Biochemist: What surface does the binder cover on this target, an ABM domain-containing protein from unclassified Lentisphaerota?

Structural biologist: A patch of helix, strand and loop, with both hydrophobic and polar side chains. The structures and changes in binding we discuss are all computed, not measured.

Biochemist: The target sequence is MSDKDMITLVVPIRSRSDKKDAVRKRLVELAGQTVKEEGNICYNVHEEVAAPGDFIIYEKWKNQSALDFHMEQEYLKSFLSDGTELLREEIKGIFCKSLN

The starting minibinder is SPQEAARYALEFVKKVEENPENPEEEIKIMEELIERFEEEMKRLRKLPLSYEEYAQLASPLNKAVRAMEKLIKKLKQ

Co-folded model of the target and the binder:
Amino acid sequence: MSDKDMITLVVPIRSRSDKKDAVRKRLVELAGQTVKEEGNICYNVHEEVAAPGDFIIYEKWKNQSALDFHMEQEYLKSFLSDGTELLREEIKGIFCKSLN
Amino acid sequence: SPQEAARYALEFVKKVEENPENPEEEIKIMEELIERFEEEMKRLRKLPLSYEEYAQLASPLNKAVRAMEKLIKKLKQ
């Protein structure tokens, strides 16, 4: 597996204020399934201490095919389909280069 | 569009799988397309796209790349 194929993403998730407990639960469930995917290197969910209900996911994938497979999973599609109800912003992935 | 080009690349893969005519030339064409699609995916990662928008645009490019890579390996056997 080549480092140049690896994908690093930082993904902010901005819950609606009355939905933060639901989103927290959904993200923990999502992470539990995602780490079982063969192509997932890591999937770490964080909640901002100063902003409860705002989350950051740190994701690493072996390659684009691993990310494609993830996007095809029903547990992710289900979460994304609820996005307008649960979240105040669209989900955007920030692609990163790992410096270490 | 790069997604339209990916669709044509998959059609090309199907034709070559059924009846390779000039494997050396067909491999070269696919290698050039792979490079083009991989560069396009890198370009997409620099754009302010939503998670879902990136996935929709990148997935067909990557599918074409994987199909061509698989065929190239088969033709080189």

Is the predicted effect of the binder edits R45->Q + K73->E positive, negative or null?

Structural biologist: Essentially null, so the start remains the running best. In binder helix 2, R45 rests against target I7 and F95 and hydrogen-bonds to Q64. Glutamine keeps only F95, while binder Y51 gains target V11. Position 73 makes no lasting contact either way. Arginine's extra reach seems dispensable.

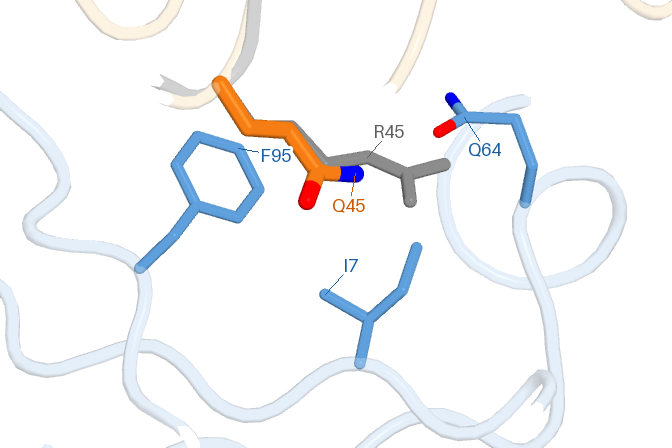
R45->Q near target I7, Q64 and F95, with the old side chain gray, the new one orange and target residues blue. The close-ups each come from a single predicted structure, whose polar contacts are dashed; the text follows the consensus of the predictions, so the two can differ.

Biochemist: Does M41->W + L49->Q + E52->D + K63->E retain, exceed or fall short of the running best's predicted binding?

Structural biologist: It falls far short, with no reliable bound arrangement. Binder M41 lies against target Q64, and E52 against L80; the other two only graze the target. Tryptophan may be too bulky and aspartate too short, but I cannot separate the edits.

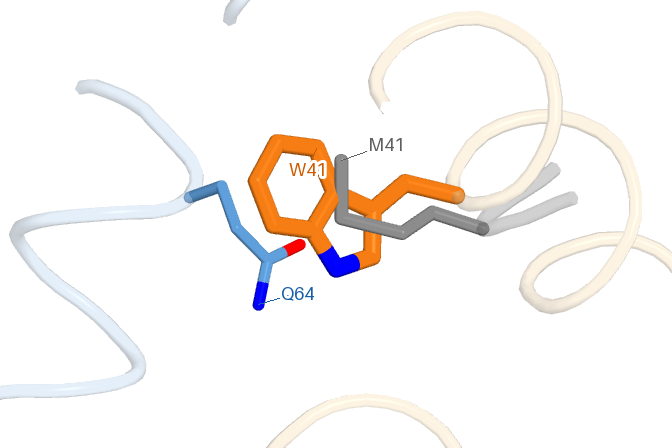
M41->W beside target Q64.

Biochemist: Would Y51->L + A55->H, both in binder helix 3, be worth keeping?

Structural biologist: Yes, predicted binding improves, and this becomes the running best. Leucine gives up tyrosine's hydrogen bond to target E59, keeps M71 and the backbone hydrogen bond with I91, and adds L9, V11 and G93. That largely hydrophobic patch plausibly suits it. Where alanine meets only target M71, histidine also reaches D68 and E72, hydrogen-bonding to D68. Either edit could contribute.

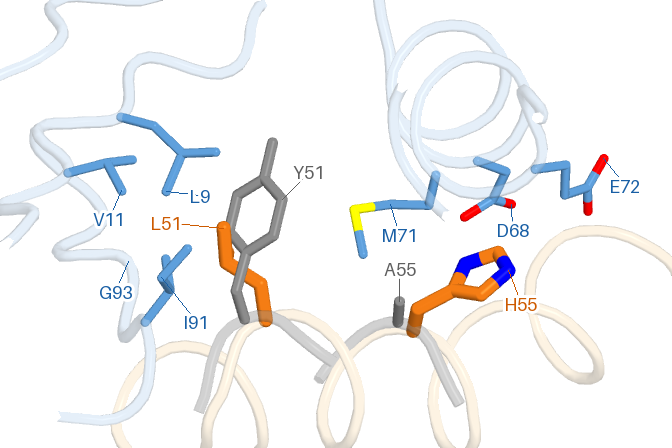
Y51->L + A55->H among target L9, V11, D68, M71, E72, I91 and G93.

Biochemist: With R45->Q + S50->T + E52->V + R66->V added, would the binder hold on more firmly?

Structural biologist: Yes, more firmly in the prediction, so all four carry forward into the new running best. Q45 keeps target F95 but loses the Q64 hydrogen bond. In the binder's loop, T50 settles against target E90, which serine only brushes. V52 has less contact with target L80 than glutamate does, and position 66 still just grazes S65. Threonine's extra methyl may help, but the contacts don't clearly explain the gain.

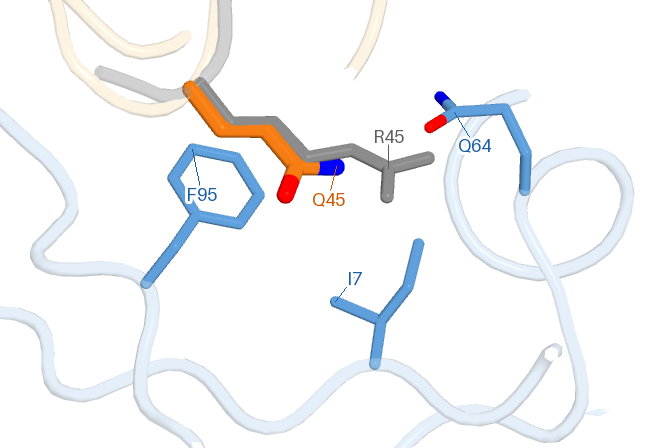
R45->Q near target I7, Q64 and F95.

Biochemist: What is the predicted effect of L49->R + L51->I + Y54->I + A58->G?

Structural biologist: Strongly negative. I51 trades target L9, V11 and G93 for M71 and K92. I54 keeps F95 but loses tyrosine's packing and hydrogen bond with Q64, which binder M41 also leaves. Positions 49 and 58 offer little contact, though glycine can destabilize a helix. I suspect the cost lies in loosening two patches together.

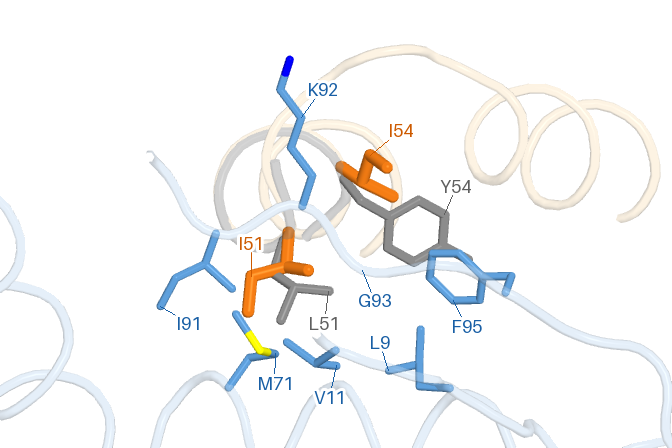
L51->I + Y54->I near target L9, V11, M71, I91 and F95.

Biochemist: How does Q45->N + T50->R + L51->I + N62->D compare with the running best?

Structural biologist: Its predicted binding falls far short. N45 keeps target F95 and R50 gains a salt bridge with E90, but I51 again loses L9 and V11. Binder N62 hydrogen-bonds to target S65 and D68; aspartate keeps S65 but puts a negative charge beside D68, probably a repulsive pairing. Binder H55 loses its D68 bond too.

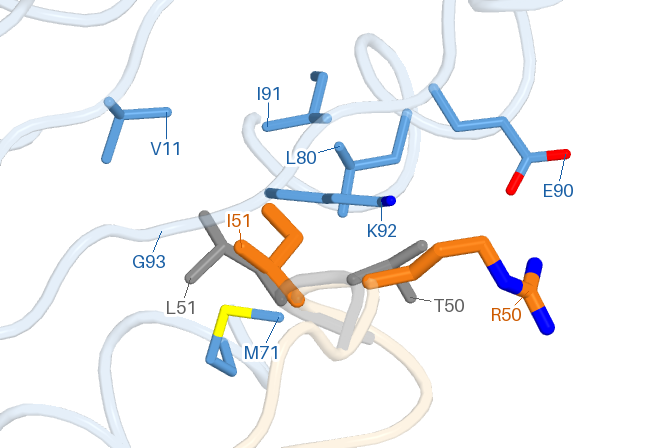
L51->I + T50->R near target V11, M71, E90 and I91.

Biochemist: Is P48->W + H55->N + N62->Y + V66->Y worth adopting?

Structural biologist: No, predicted binding declines sharply, and no trustworthy complex emerges. Both binder residues that hydrogen-bond to target D68 are replaced, and large rings arrive at the lightly engaged positions 48 and 66. Lost bonds or crowding could be responsible.

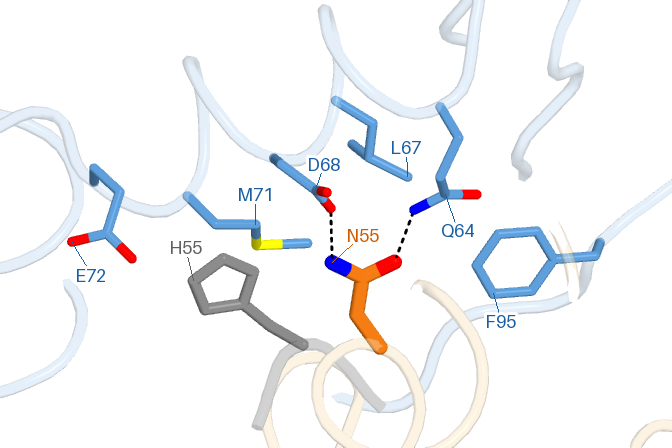
H55->N near target D68, M71 and E72.

Biochemist: Would restoring two starting residues, Q45->R + H55->A, give a firmer hold?

Structural biologist: No, the predicted hold is weaker. R45 regains its hydrogen bond to target Q64, but alanine loses D68 and E72, keeping only M71. Since the earlier variant exchanging arginine and glutamine changes little, I infer that losing histidine is the main cost.

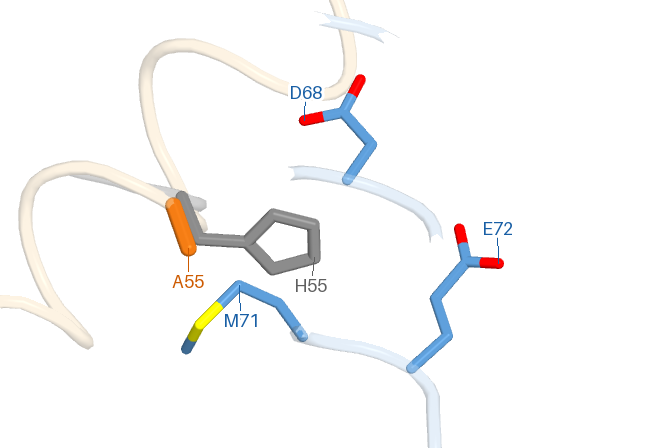
H55->A beside target D68, M71 and E72.

Biochemist: Is Q45->N + N62->L positive, negative or null?

Structural biologist: Very negative for predicted binding, with no dependable pose. Leucine is about asparagine's size, but its side chain cannot hydrogen-bond to target S65 or D68. That is a likely cause, although shortening binder Q45 beside target F95 may matter too.

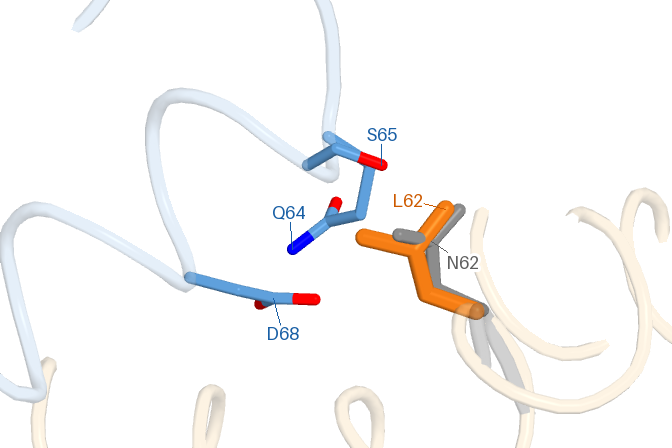
N62->L near target Q64, S65 and D68, with the variant laid onto the earlier design's pose.

Biochemist: Does T50->P + L51->I + Y54->V + A58->M match the running best?

Structural biologist: It is predicted to bind much less well. P50 keeps target E90, but I51 loses L9, V11 and G93. Binder V54 and M41 both lose target Q64, and although M58 now leans on it, methionine apparently cannot make up for the losses.

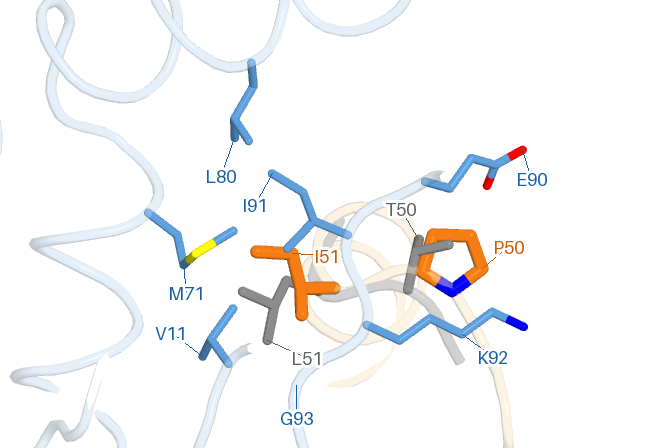
L51->I + T50->P near target V11, M71, E90 and I91.

Biochemist: Would you keep M41->I + Y54->F + S59->V + V66->E?

Structural biologist: No, computed binding drops steeply. I41 and F54 preserve their packing, V59 remains peripheral, and E66 gains a hydrogen bond to target S65. But F54 lacks the hydroxyl that bonds to target Q64, and binder H55 loses its bond to D68. Those polar links may matter even when packing survives.

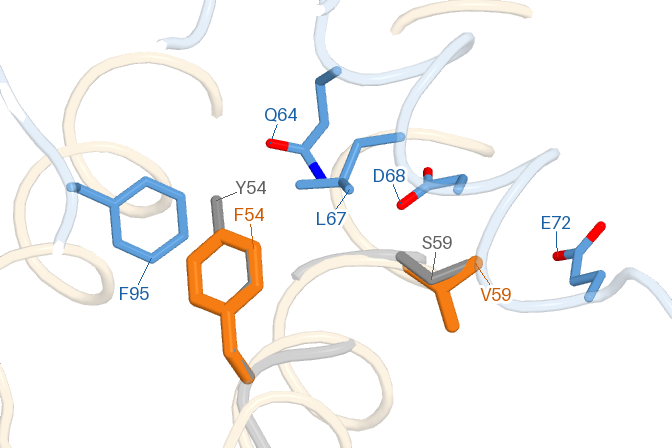
Y54->F + S59->V near target Q64, D68, E72 and F95.

Biochemist: Would Q45->Y + L49->V + L51->F + S59->K tighten the grip?

Structural biologist: No, the predicted grip is far weaker, and the binder has no convincing placement. Rings replace Q45, beside target F95, and L51, beside target L9 and V11, so crowding is conceivable. Lysine at 59 might suit nearby target D68 and E72, but no benefit is apparent.

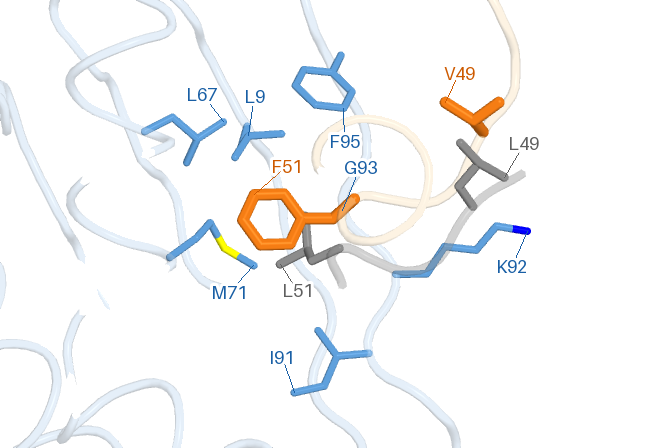
L51->F + L49->V near target L9, M71, I91 and K92.

Biochemist: What effect does K28->R + L47->M have?

Structural biologist: About none on predicted affinity, so the running best stands. These are conservative swaps in binder helix 2 and the loop, and neither position steadily touches the target before or after.

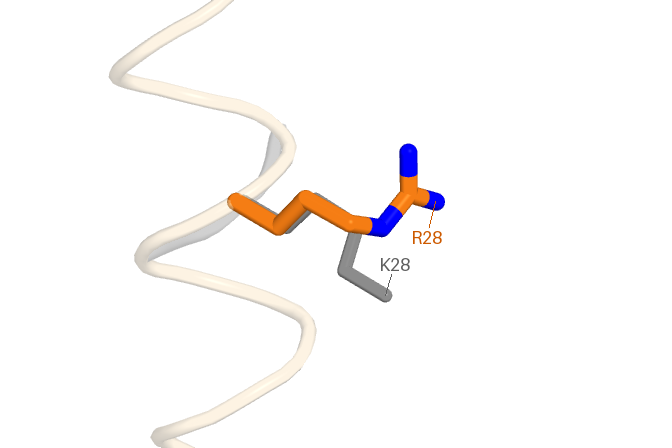
K28->R, with no target residue close enough to draw.

Biochemist: Does L51->M + V52->I + S59->G + N62->H exceed, retain or fall below the running best's binding?

Structural biologist: It falls far below in the prediction. I52 gains packing on target L80, and G59 stays marginal. M51 loses target L9 and V11, while H62 bonds to S65 but not D68. Binder H55 also loses its D68 bond and M41 leaves Q64, suggesting disruption across the interface.

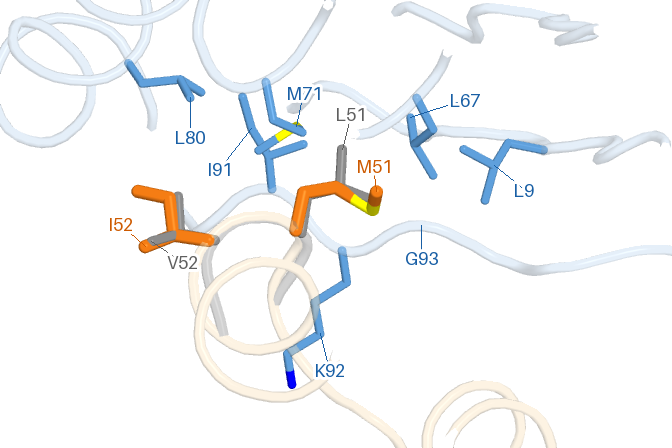
L51->M + V52->I near target L9, M71, L80 and I91.

Biochemist: If P48->S + L51->N + Y54->F + S59->E were adopted, would binding benefit?

Structural biologist: No, it is expected to suffer badly, and no credible pose appears. Any of three changes could hurt: a polar amide facing target L9 and V11, no hydroxyl for Q64, or a negative charge near D68 and E72.

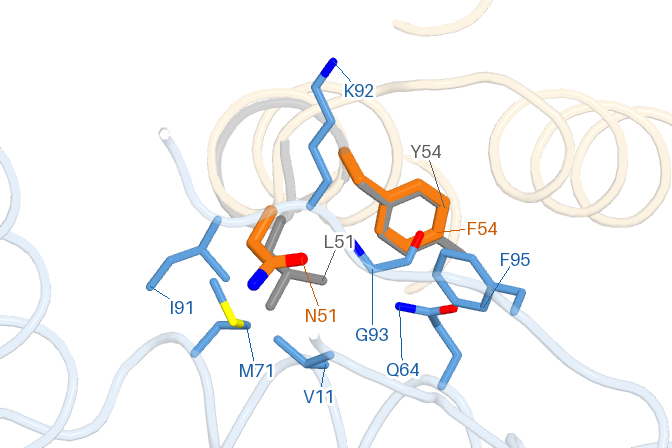
L51->N + Y54->F near target V11, Q64, I91 and F95, with the variant laid onto the earlier design's pose.

Biochemist: Would the binder hold more firmly with L51->M + V52->Q + Y54->R + A58->I?

Structural biologist: No, much less firmly as modelled, with its position unresolved. Binder L51 and Y54 both make extensive contact, and flexible replacements may fit poorly, particularly a charged one against target F95. The edits at 52 and 58 prevent a firmer assignment.

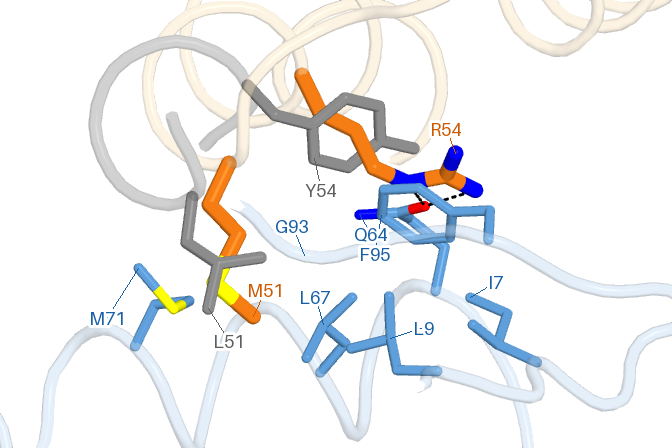
L51->M + Y54->R near target L9, Q64, M71 and F95.

Biochemist: Which way does L49->F + L51->F move predicted affinity?

Structural biologist: Sharply downward. F49 only skims target K92. F51 keeps all of leucine's contacts and adds M71, and binder T50 gains K92, yet H55 loses its hydrogen bond to D68. The larger ring may shift the helix, though the contacts hardly explain so large a drop.

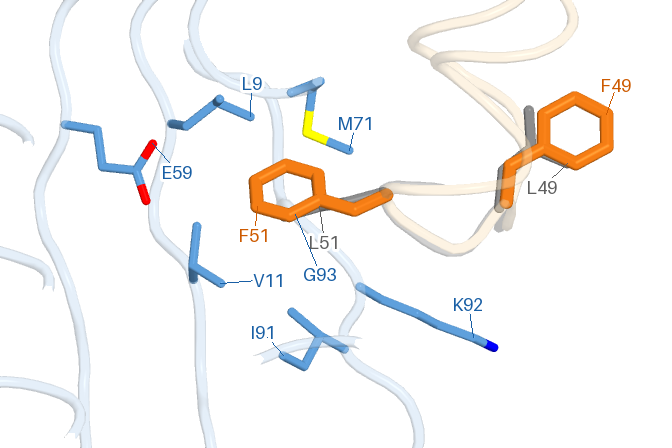
L51->F + L49->F near target L9, V11, M71, I91 and K92.

Biochemist: Where does T50->W + L51->F + H55->M + A58->L stand against the running best?

Structural biologist: Far behind in predicted binding, without a well-defined complex. Methionine cannot supply histidine's hydrogen bond to target D68, and the other three edits add bulk near E90, L9 and Q64, which may prevent a close fit.

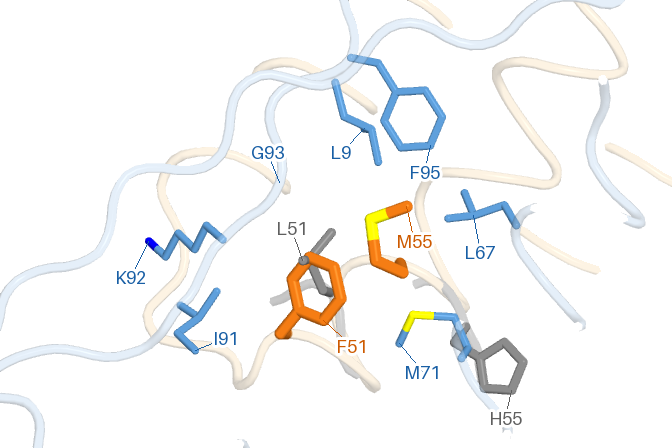
L51->F + H55->M near target L9, M71, I91 and F95.

Biochemist: Which design comes out best overall?

Structural biologist: The one carrying R45->Q + S50->T + Y51->L + E52->V + A55->H + R66->V. It is predicted to bind better than the start, with a confidently modelled interface.

Its sequence is SPQEAARYALEFVKKVEENPENPEEEIKIMEELIERFEEEMKRLQKLPLTLVEYHQLASPLNKAVVAMEKLIKKLKQ

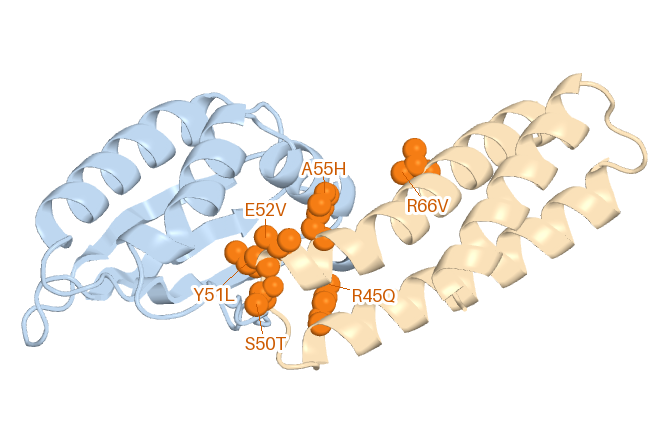
The final complex, with the target pale blue, the binder pale orange and side chains that differ from the start as orange spheres.

Biochemist: So what does this target want from a binder?

Structural biologist: The predictions favor leucine at binder 51, against target L9, V11, I91 and G93, with its backbone bonded to I91. They favor tyrosine at 54, covering F95 and bonding to Q64, and hydrogen-bond donors facing D68: histidine at 55 and asparagine at 62, which also bonds to S65. Binder M41, Q45 and T50 add packing on target Q64, F95 and E90.

They disfavor variants that replace L51, even with another hydrophobic residue, remove Y54's hydroxyl, lose the bonds to target D68 or put negative charge beside it. Every variant combines edits, so these preferences are inferences, and extra contacts alone do not ensure better predicted binding.